# Matching an antibody to the charged and nonpolar surface of HPr

This site on the bacterial phosphocarrier protein HPr posed a mixed chemical problem: nonpolar helical side chains lay among lysines and arginines, beside a strongly acidic tail. An antibody Fv had to cover the greasy surface without burying unpaired charges.

Target: MGYEPGMKFGEKRAPVSAQREVRITNKLGLHARPAAQFVKRANSFRSEIWIVKEGKRYSVASLIDVLRANLDCGATATLEAHGVDAEEALEQLEKLLAEFHEEDDV

Starting Fv: VH: QVQLQQSGPRLVRPSQTLSLTCAISGDSSSADFSLYSWIRQSPSRGLEWLGRTLVEFTNLNDYAVSVKSRITVNPDTSRNQFTLQLNSVTPEDTALYYCARKEIYIDKKPRVYWGQGTLVTVSS VL: QSALTQPASVSGSPGQSITISCTGTSSLLGEDSYVSWYQQHPDKAPKVLLYDVSKRSSGVSSRFSGSKSGNTASLTISGLQAEDQADYHCSSLDSSKSRVFGGGTKLTVL

Backbone model:
């Protein structure tokens, strides 16, 4: 799936690096189910993606890593991506973070 | 139908370790993730959430501050059960203890199942 | 004593509306607080009625509604029915994200 106008037949897109600052806005933060939804969406992209918070990197391929990032309501972090779809991935993940609704976590 | 069956002692002496088991039966294979929790209830303190663990990932526990130094919640997937251990109990730990299993589905709302409750008395 | 305060009991007749209050500190019930309400029938485990102040859990009747103003959350049950007779618990999260429950309110339907 080509994003760029003028991409020639058979040419593969070069990997790019991208980053985007995000803020967690849902009241319970990126806990159990929202974290699992985030991981599932992140893994649908071809890029390698990380959460960077307070100098530490957490792989979004791992639910454990995402939960260990401790992204509570109001937390800020940087999403970093490298791959052919890096910019689209970060845009879609930022939108997903903004769309989370809460369920009771009992 | 998922069911949670609790077992364990009903009387424990002060300073001992309280151990309770929650056995899970029925079909739960469709959940994407499971959280196992312990909650207790007493007349003086009402309902108290004690802690939880994520079954699929063994070191992801979250415990209430009030019991954090004394509590362990252990899943045992080979026996389809999970346990509570609460060390150094006092009479303030006398309560009706519930286990709960929250089944997380990525594409639909979670389901929650509770055990029947186990009344534990801590007394000399 | 619970950090969330509820009346010990309330009563009403079939068809009436009743409200159960839950008060606490701003850290528990302030502007961005996450409030849930649980129903507990005798000898049964609690179940969630409302979450995030006013959202109903699956299968919960629209007769149950919730609100929050200042440091007070409220559960309102309209059109009371005999099966509503139960204990009701409010809950919120403290600064450590631990769940805190109110002391519970016994609802009697006359």

All structures and binding changes came from computational prediction, and none was measured experimentally. Numbering is sequential along each chain. Antibody residues are marked VH or VL, and all others belong to HPr.

## VL Y34A

VL Y34 rested against K27, L28 and E102 and hydrogen-bonded to the E103 backbone. With alanine there, predicted binding was much weaker. No reliable pose emerged, probably because a methyl group could not replace the ring bridging loop and tail.

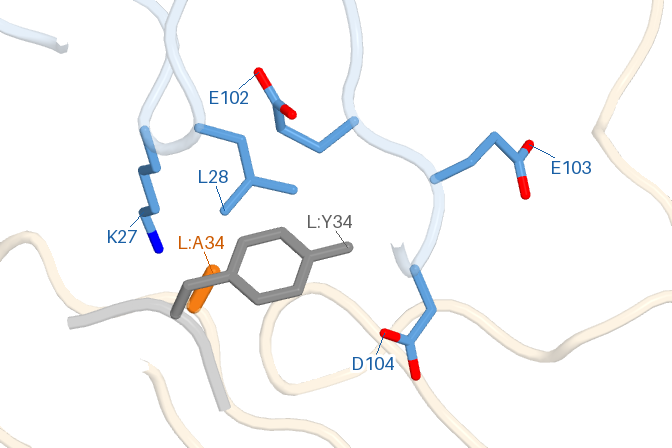
VL Y34A is overlaid on the earlier pose, with the old side chain gray, the new orange, and HPr K27, L28, E102 and E103 blue. Here and below, any dashes link polar atoms that lie close in one sampled model; the description keeps to bonds found in a majority of the models.

## VH I106F and K108H

VH I106 touched A36 and K40 and made backbone hydrogen bonds to R33 and Q37, while the VH K108 backbone bonded to R33. Predicted affinity fell when both were replaced. The complex could not be placed confidently; phenylalanine may have crowded the helix, although neither substitution was isolated.

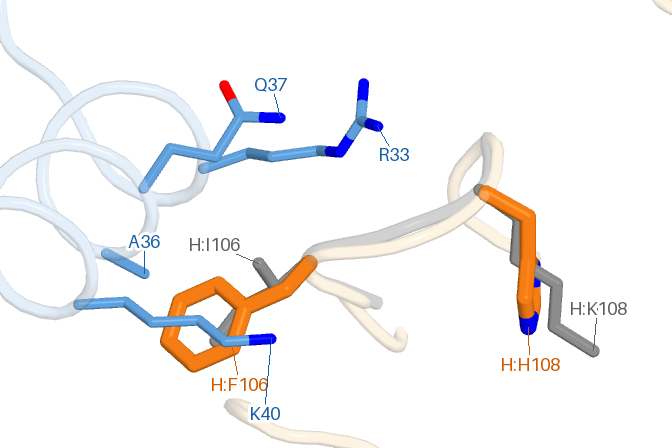
VH I106F and K108H are overlaid on the earlier pose near R33 and K40.

## VH I106V and VL D32S

This mutant shortened the same isoleucine and replaced VL D32, which grazed K27. It was predicted to bind better and became the best design so far. VH V106 kept the backbone bonds and also leaned on Q37, VH I104 reached A32, and VL S32 remained peripheral. Valine plausibly fitted the helix more closely, but either substitution could have contributed.

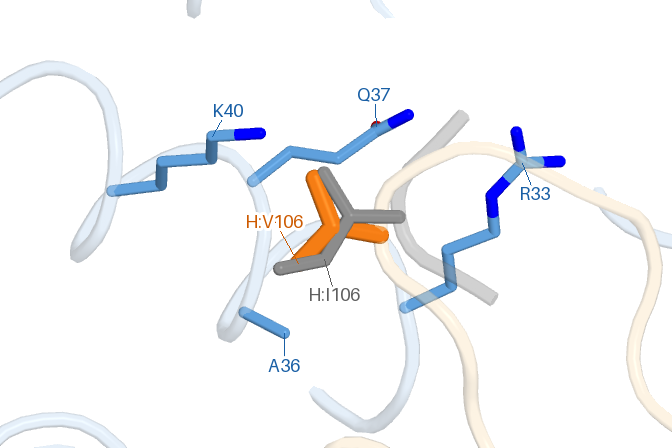
VH I106V is shown with R33, A36, Q37 and K40.

## VH F33W and I104Q, VL S33D and D52F

VH F33 contacted A32 and L63, and VH I104 contacted A32 and R33. K27 was held by the VL S33 backbone and a salt bridge from VL D52. The calculation strongly disfavored replacing them and gave no dependable pose. Lost charge pairing and disrupted nonpolar packing were both possible causes.

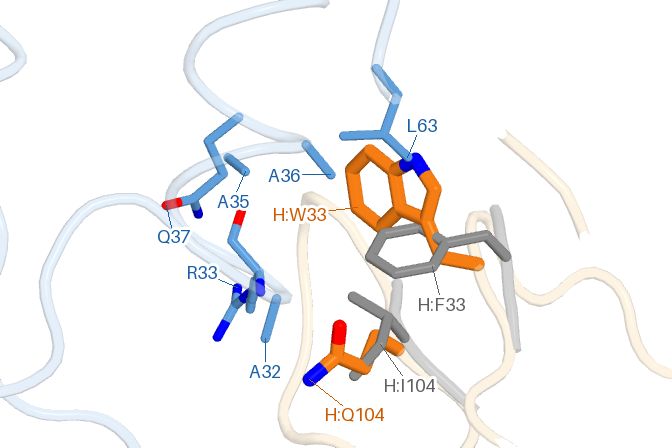
VH F33W and I104Q are overlaid on the earlier pose near A32, R33 and L63.

## VH Y105D and V106Q, VL Y51N and D52H

VH Y105 and VH V106 made backbone bonds to R33, VL Y51 lay along E103 to D105, and VL D52 paired with K27. Predicted affinity fell steeply in this mutant. Its pose was uncertain, perhaps because helix, tail and lysine contacts were disturbed together.

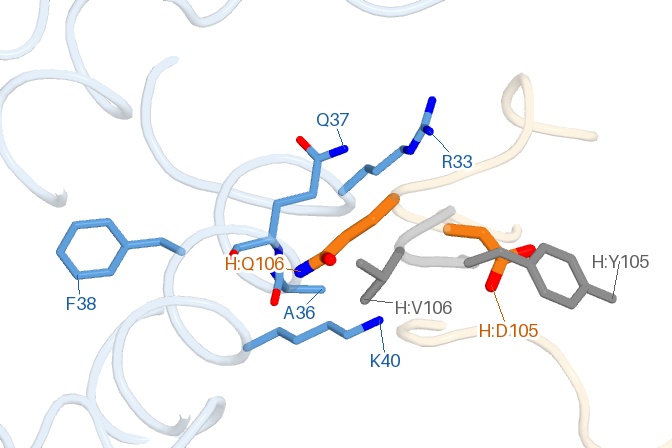
VH V106Q and Y105D are overlaid on the earlier pose near R33, Q37 and K40.

## VL Y51V and S57Y

Both original residues met the tail, VL Y51 through packing and VL S57 through a hydrogen bond to D104. The mutant was predicted to bind much worse and lacked a trustworthy pose. Removing one ring and adding another may have distorted the surface supporting the tail.

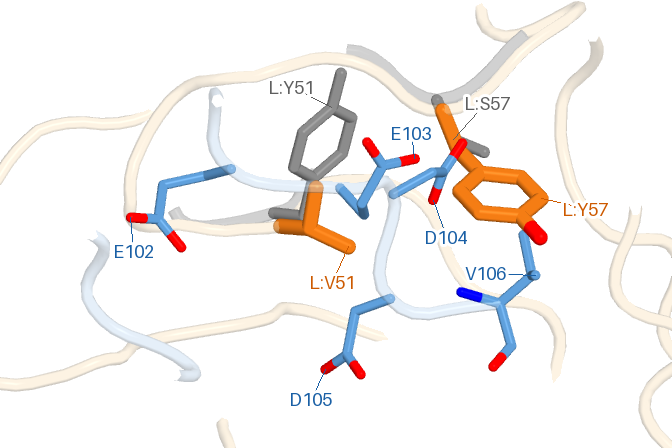
VL Y51V and S57Y are overlaid on the earlier pose near E103, D104 and D105.

## VH L54H and D107R, VL S33Y and Y51F

VH L54 brushed I64 and L67, VH D107 paired with K40, VL S33 bonded to K27, and VL Y51 supported the tail. Predicted binding was far weaker after these substitutions. No arrangement was convincing; arginine facing K40 suggested repulsion, though the other changes might also have mattered.

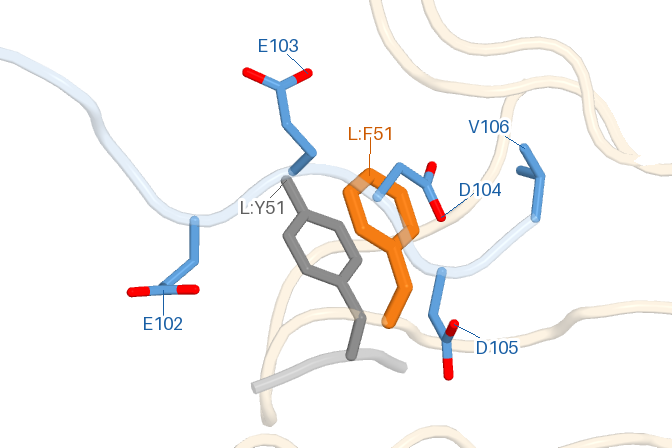
VL Y51F is overlaid on the earlier pose near E103, D104 and D105.

## VH D107Y

Only VH D107, the salt-bridge partner of K40, changed here. Tyrosine was strongly disfavored by the calculation. The pose became unreliable, suggesting that a neutral ring could not stand in for the carboxylate beside that lysine.

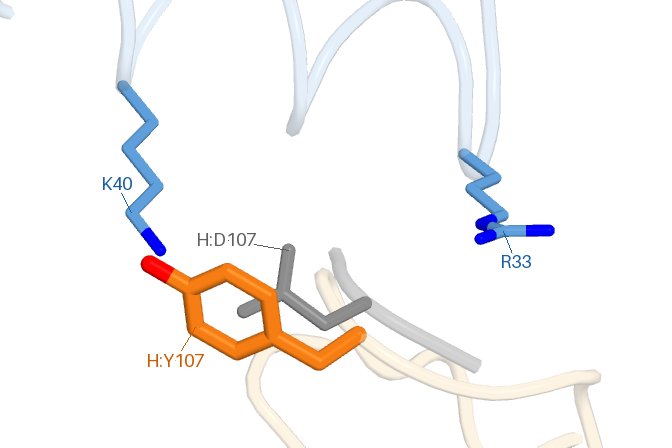
VH D107Y is overlaid on the earlier pose near R33 and K40.

## VH K102M and D107Y, VL S32D and Y34A

VH K102 bonded to the backbone of HPr V106, VH D107 paired with K40, VL S32 skimmed K27, and VL Y34 spanned loop and tail. Predicted affinity fell sharply. In a shifted pose, VH M102 met R33 and D105, VH Y107 reached R41, and VL A34 retained only E102. Helix contacts from VH F33 and VH F57 disappeared, and the new contacts apparently did not compensate.

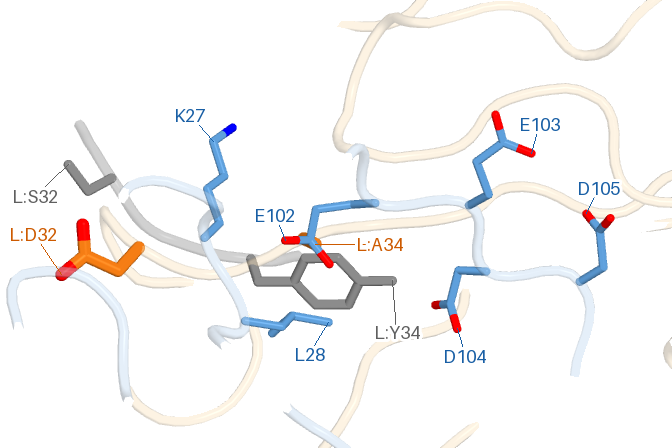
VL Y34A and S32D are shown with K27, L28 and E102.

## VH F33V, L35Y, E56Q and F57L

VH F33 touched A32 and L63, and VH F57 touched I64, whereas VH L35 and VH E56 had no steady partners. Predicted binding was stronger, making this mutant the best design so far.

The pose shifted. VH V33, Q56 and L57 together covered L63, I64, L67 and R68, and VH Y35 hydrogen-bonded to the A32 backbone. VH V106 traded its R33 and A36 contacts for V39. Smaller aliphatic side chains may have nested better against the nonpolar helix, but no single substitution could be credited.

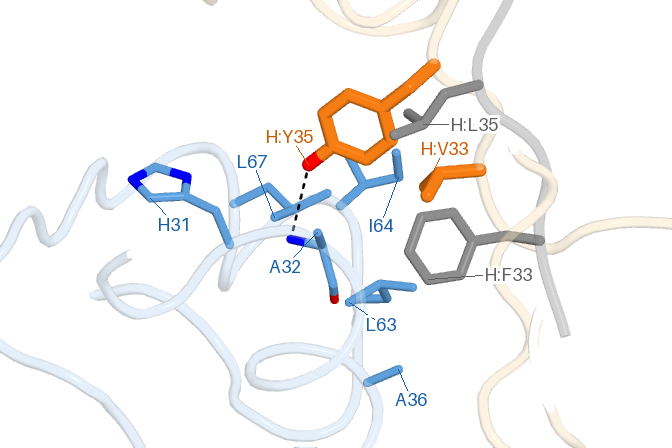
VH F33V and L35Y are shown with A32, L63, I64 and L67.

## VL S33D and R99D

VL S33 hydrogen-bonded to K27, and VL R99 lay loosely beside E102, E103 and D105. The double-aspartate mutant was predicted to bind far worse. No credible pose remained, possibly because the added negative charge repelled the tail.

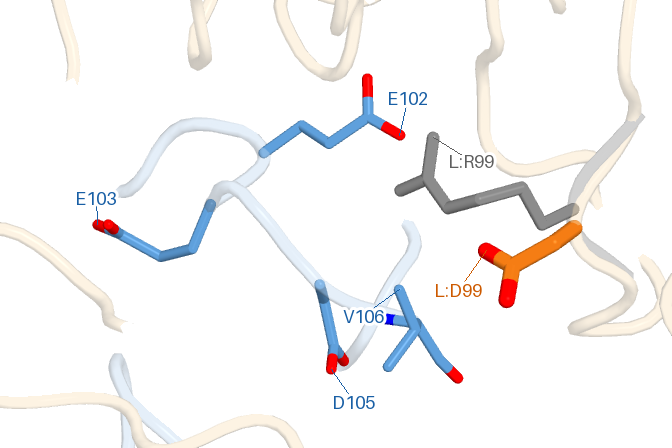
VL R99D is overlaid on the earlier pose near E102, E103 and D105.

## VH V33F, L57F and D107N, VL Y34S

VH V33 and VH L57 covered the nonpolar helix, VH D107 now only grazed K40, and VL Y34 contacted H101 and E102. The calculation heavily disfavored this combination and left its pose unresolved. Restored bulk at the helix or loss of the tyrosine ring could have been responsible.

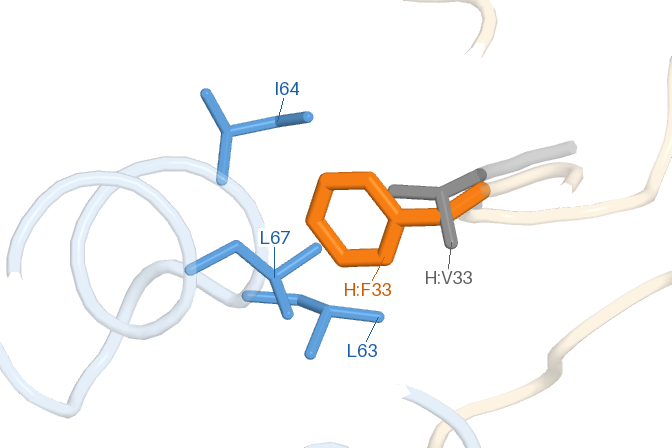
VH V33F is overlaid on the earlier pose near L63, I64 and L67.

## VH L57V, K102W and D107E, VL R99H

VH L57 touched I64, L67 and R68, and VH K102 formed a salt bridge with D105. VH D107 lay near K40, and VL R99 near the tail. Predicted binding became much weaker. The pose moved: VH V57 kept only I64, VH W102 met HPr V106, and VH E107 and VL H99 had no stable partners. Reduced helix coverage and lost positive charge probably both contributed.

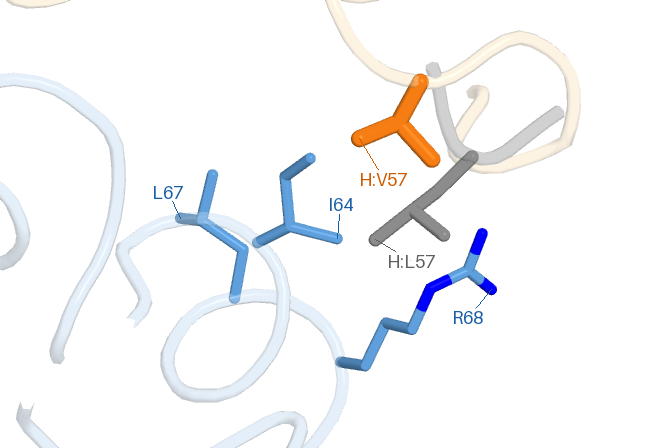
VH L57V is shown with I64, L67 and R68.

## VL S95D

VL S95 had no consistent contact with HPr. With aspartate, predicted affinity rose, and this mutant became the best design so far. VL D95 formed a salt bridge with K27, and VL D52 gained a hydrogen bond to H101. The likely benefit was a new charge pair from a previously unused position.

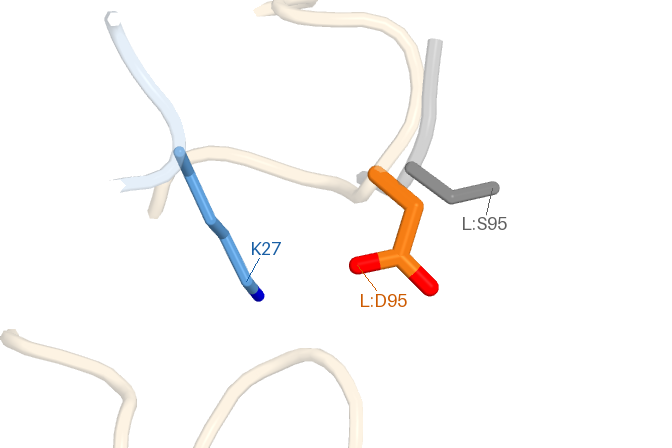
VL S95D is shown with K27.

## VH V106E and VL Y51D

VH V106 sat against V39, K40 and L63, and VL Y51 against E103. Making both acidic caused a large fall in predicted affinity. VH E106 retained only V39, VL D51 lay close to E103, and VH K109 approached R33. Lost packing and like-charge repulsion were the probable costs.

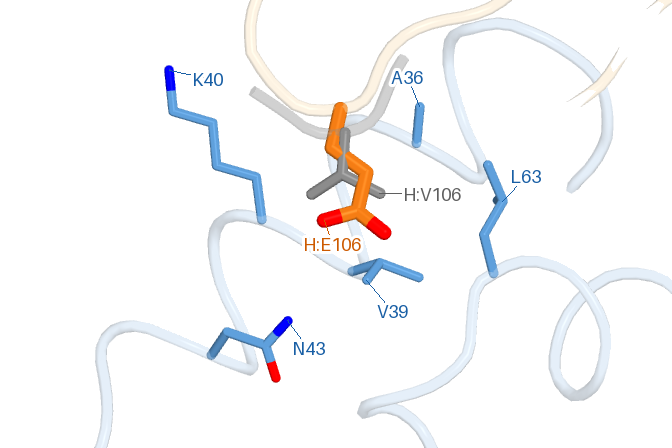
VH V106E is shown with V39, K40 and L63.

## VH V33I, Q56G and L57F, VL S98N

VH V33 contacted L63, I64 and L67, VH Q56 met I64, and VH L57 met L67 and R68; VL S98 had no steady partner. This mutant was predicted to bind worse. VH I33 and VH G56 lost I64, although VH F57 picked it up, and the salt bridge from VL D95 to K27 disappeared. Repacking at the helix may have disturbed contacts farther away.

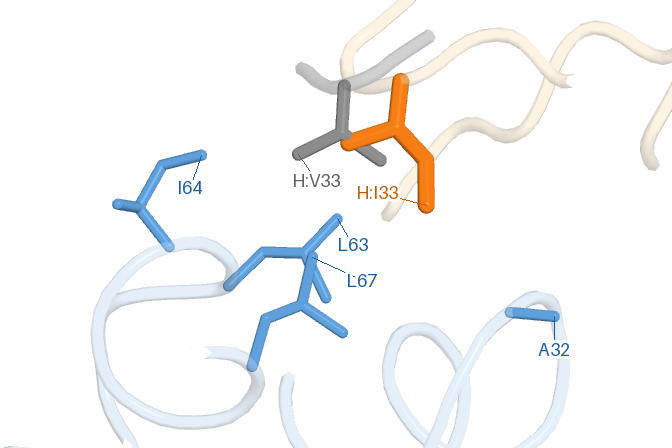
VH V33I is shown with L63, I64 and L67.

## The final design: VH F33V, L35Y, E56Q, F57L and I106V, VL D32S and S95D

The mutant that added VL S95D was the best overall. Its predicted binding was far stronger than that of the starting Fv, with moderate confidence in the modelled interface.

Final Fv: VH: QVQLQQSGPRLVRPSQTLSLTCAISGDSSSADVSYYSWIRQSPSRGLEWLGRTLVQLTNLNDYAVSVKSRITVNPDTSRNQFTLQLNSVTPEDTALYYCARKEIYVDKKPRVYWGQGTLVTVSS VL: QSALTQPASVSGSPGQSITISCTGTSSLLGESSYVSWYQQHPDKAPKVLLYDVSKRSSGVSSRFSGSKSGNTASLTISGLQAEDQADYHCSSLDDSKSRVFGGGTKLTVL

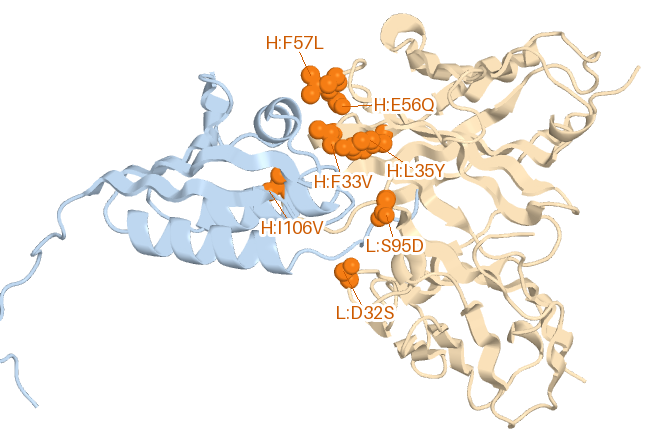
The final complex is shown with HPr pale blue, the Fv pale orange and substituted side chains as orange spheres.

Against L63, I64 and L67, the predictions favored modest aliphatic side chains at VH 33 and 57, introduced together with VH Q56 and with VH Y35, which bonded to the A32 backbone. Compact, nonpolar VH V106 suited the surface around V39 and K40.

Around these contacts, they favored complementary charges: VL D95 for K27, VH D107 near K40 (isolated only in the earlier pose), and VH K102 and VL R99 for the acidic tail. Tyrosines at VL 34 and 51 supported that tail, with the clearest evidence for VL Y34.

The calculations argued against removing those rings, placing acids beside the tail, or putting bulky or polar residues at VH 106, although most of this evidence came from combined substitutions.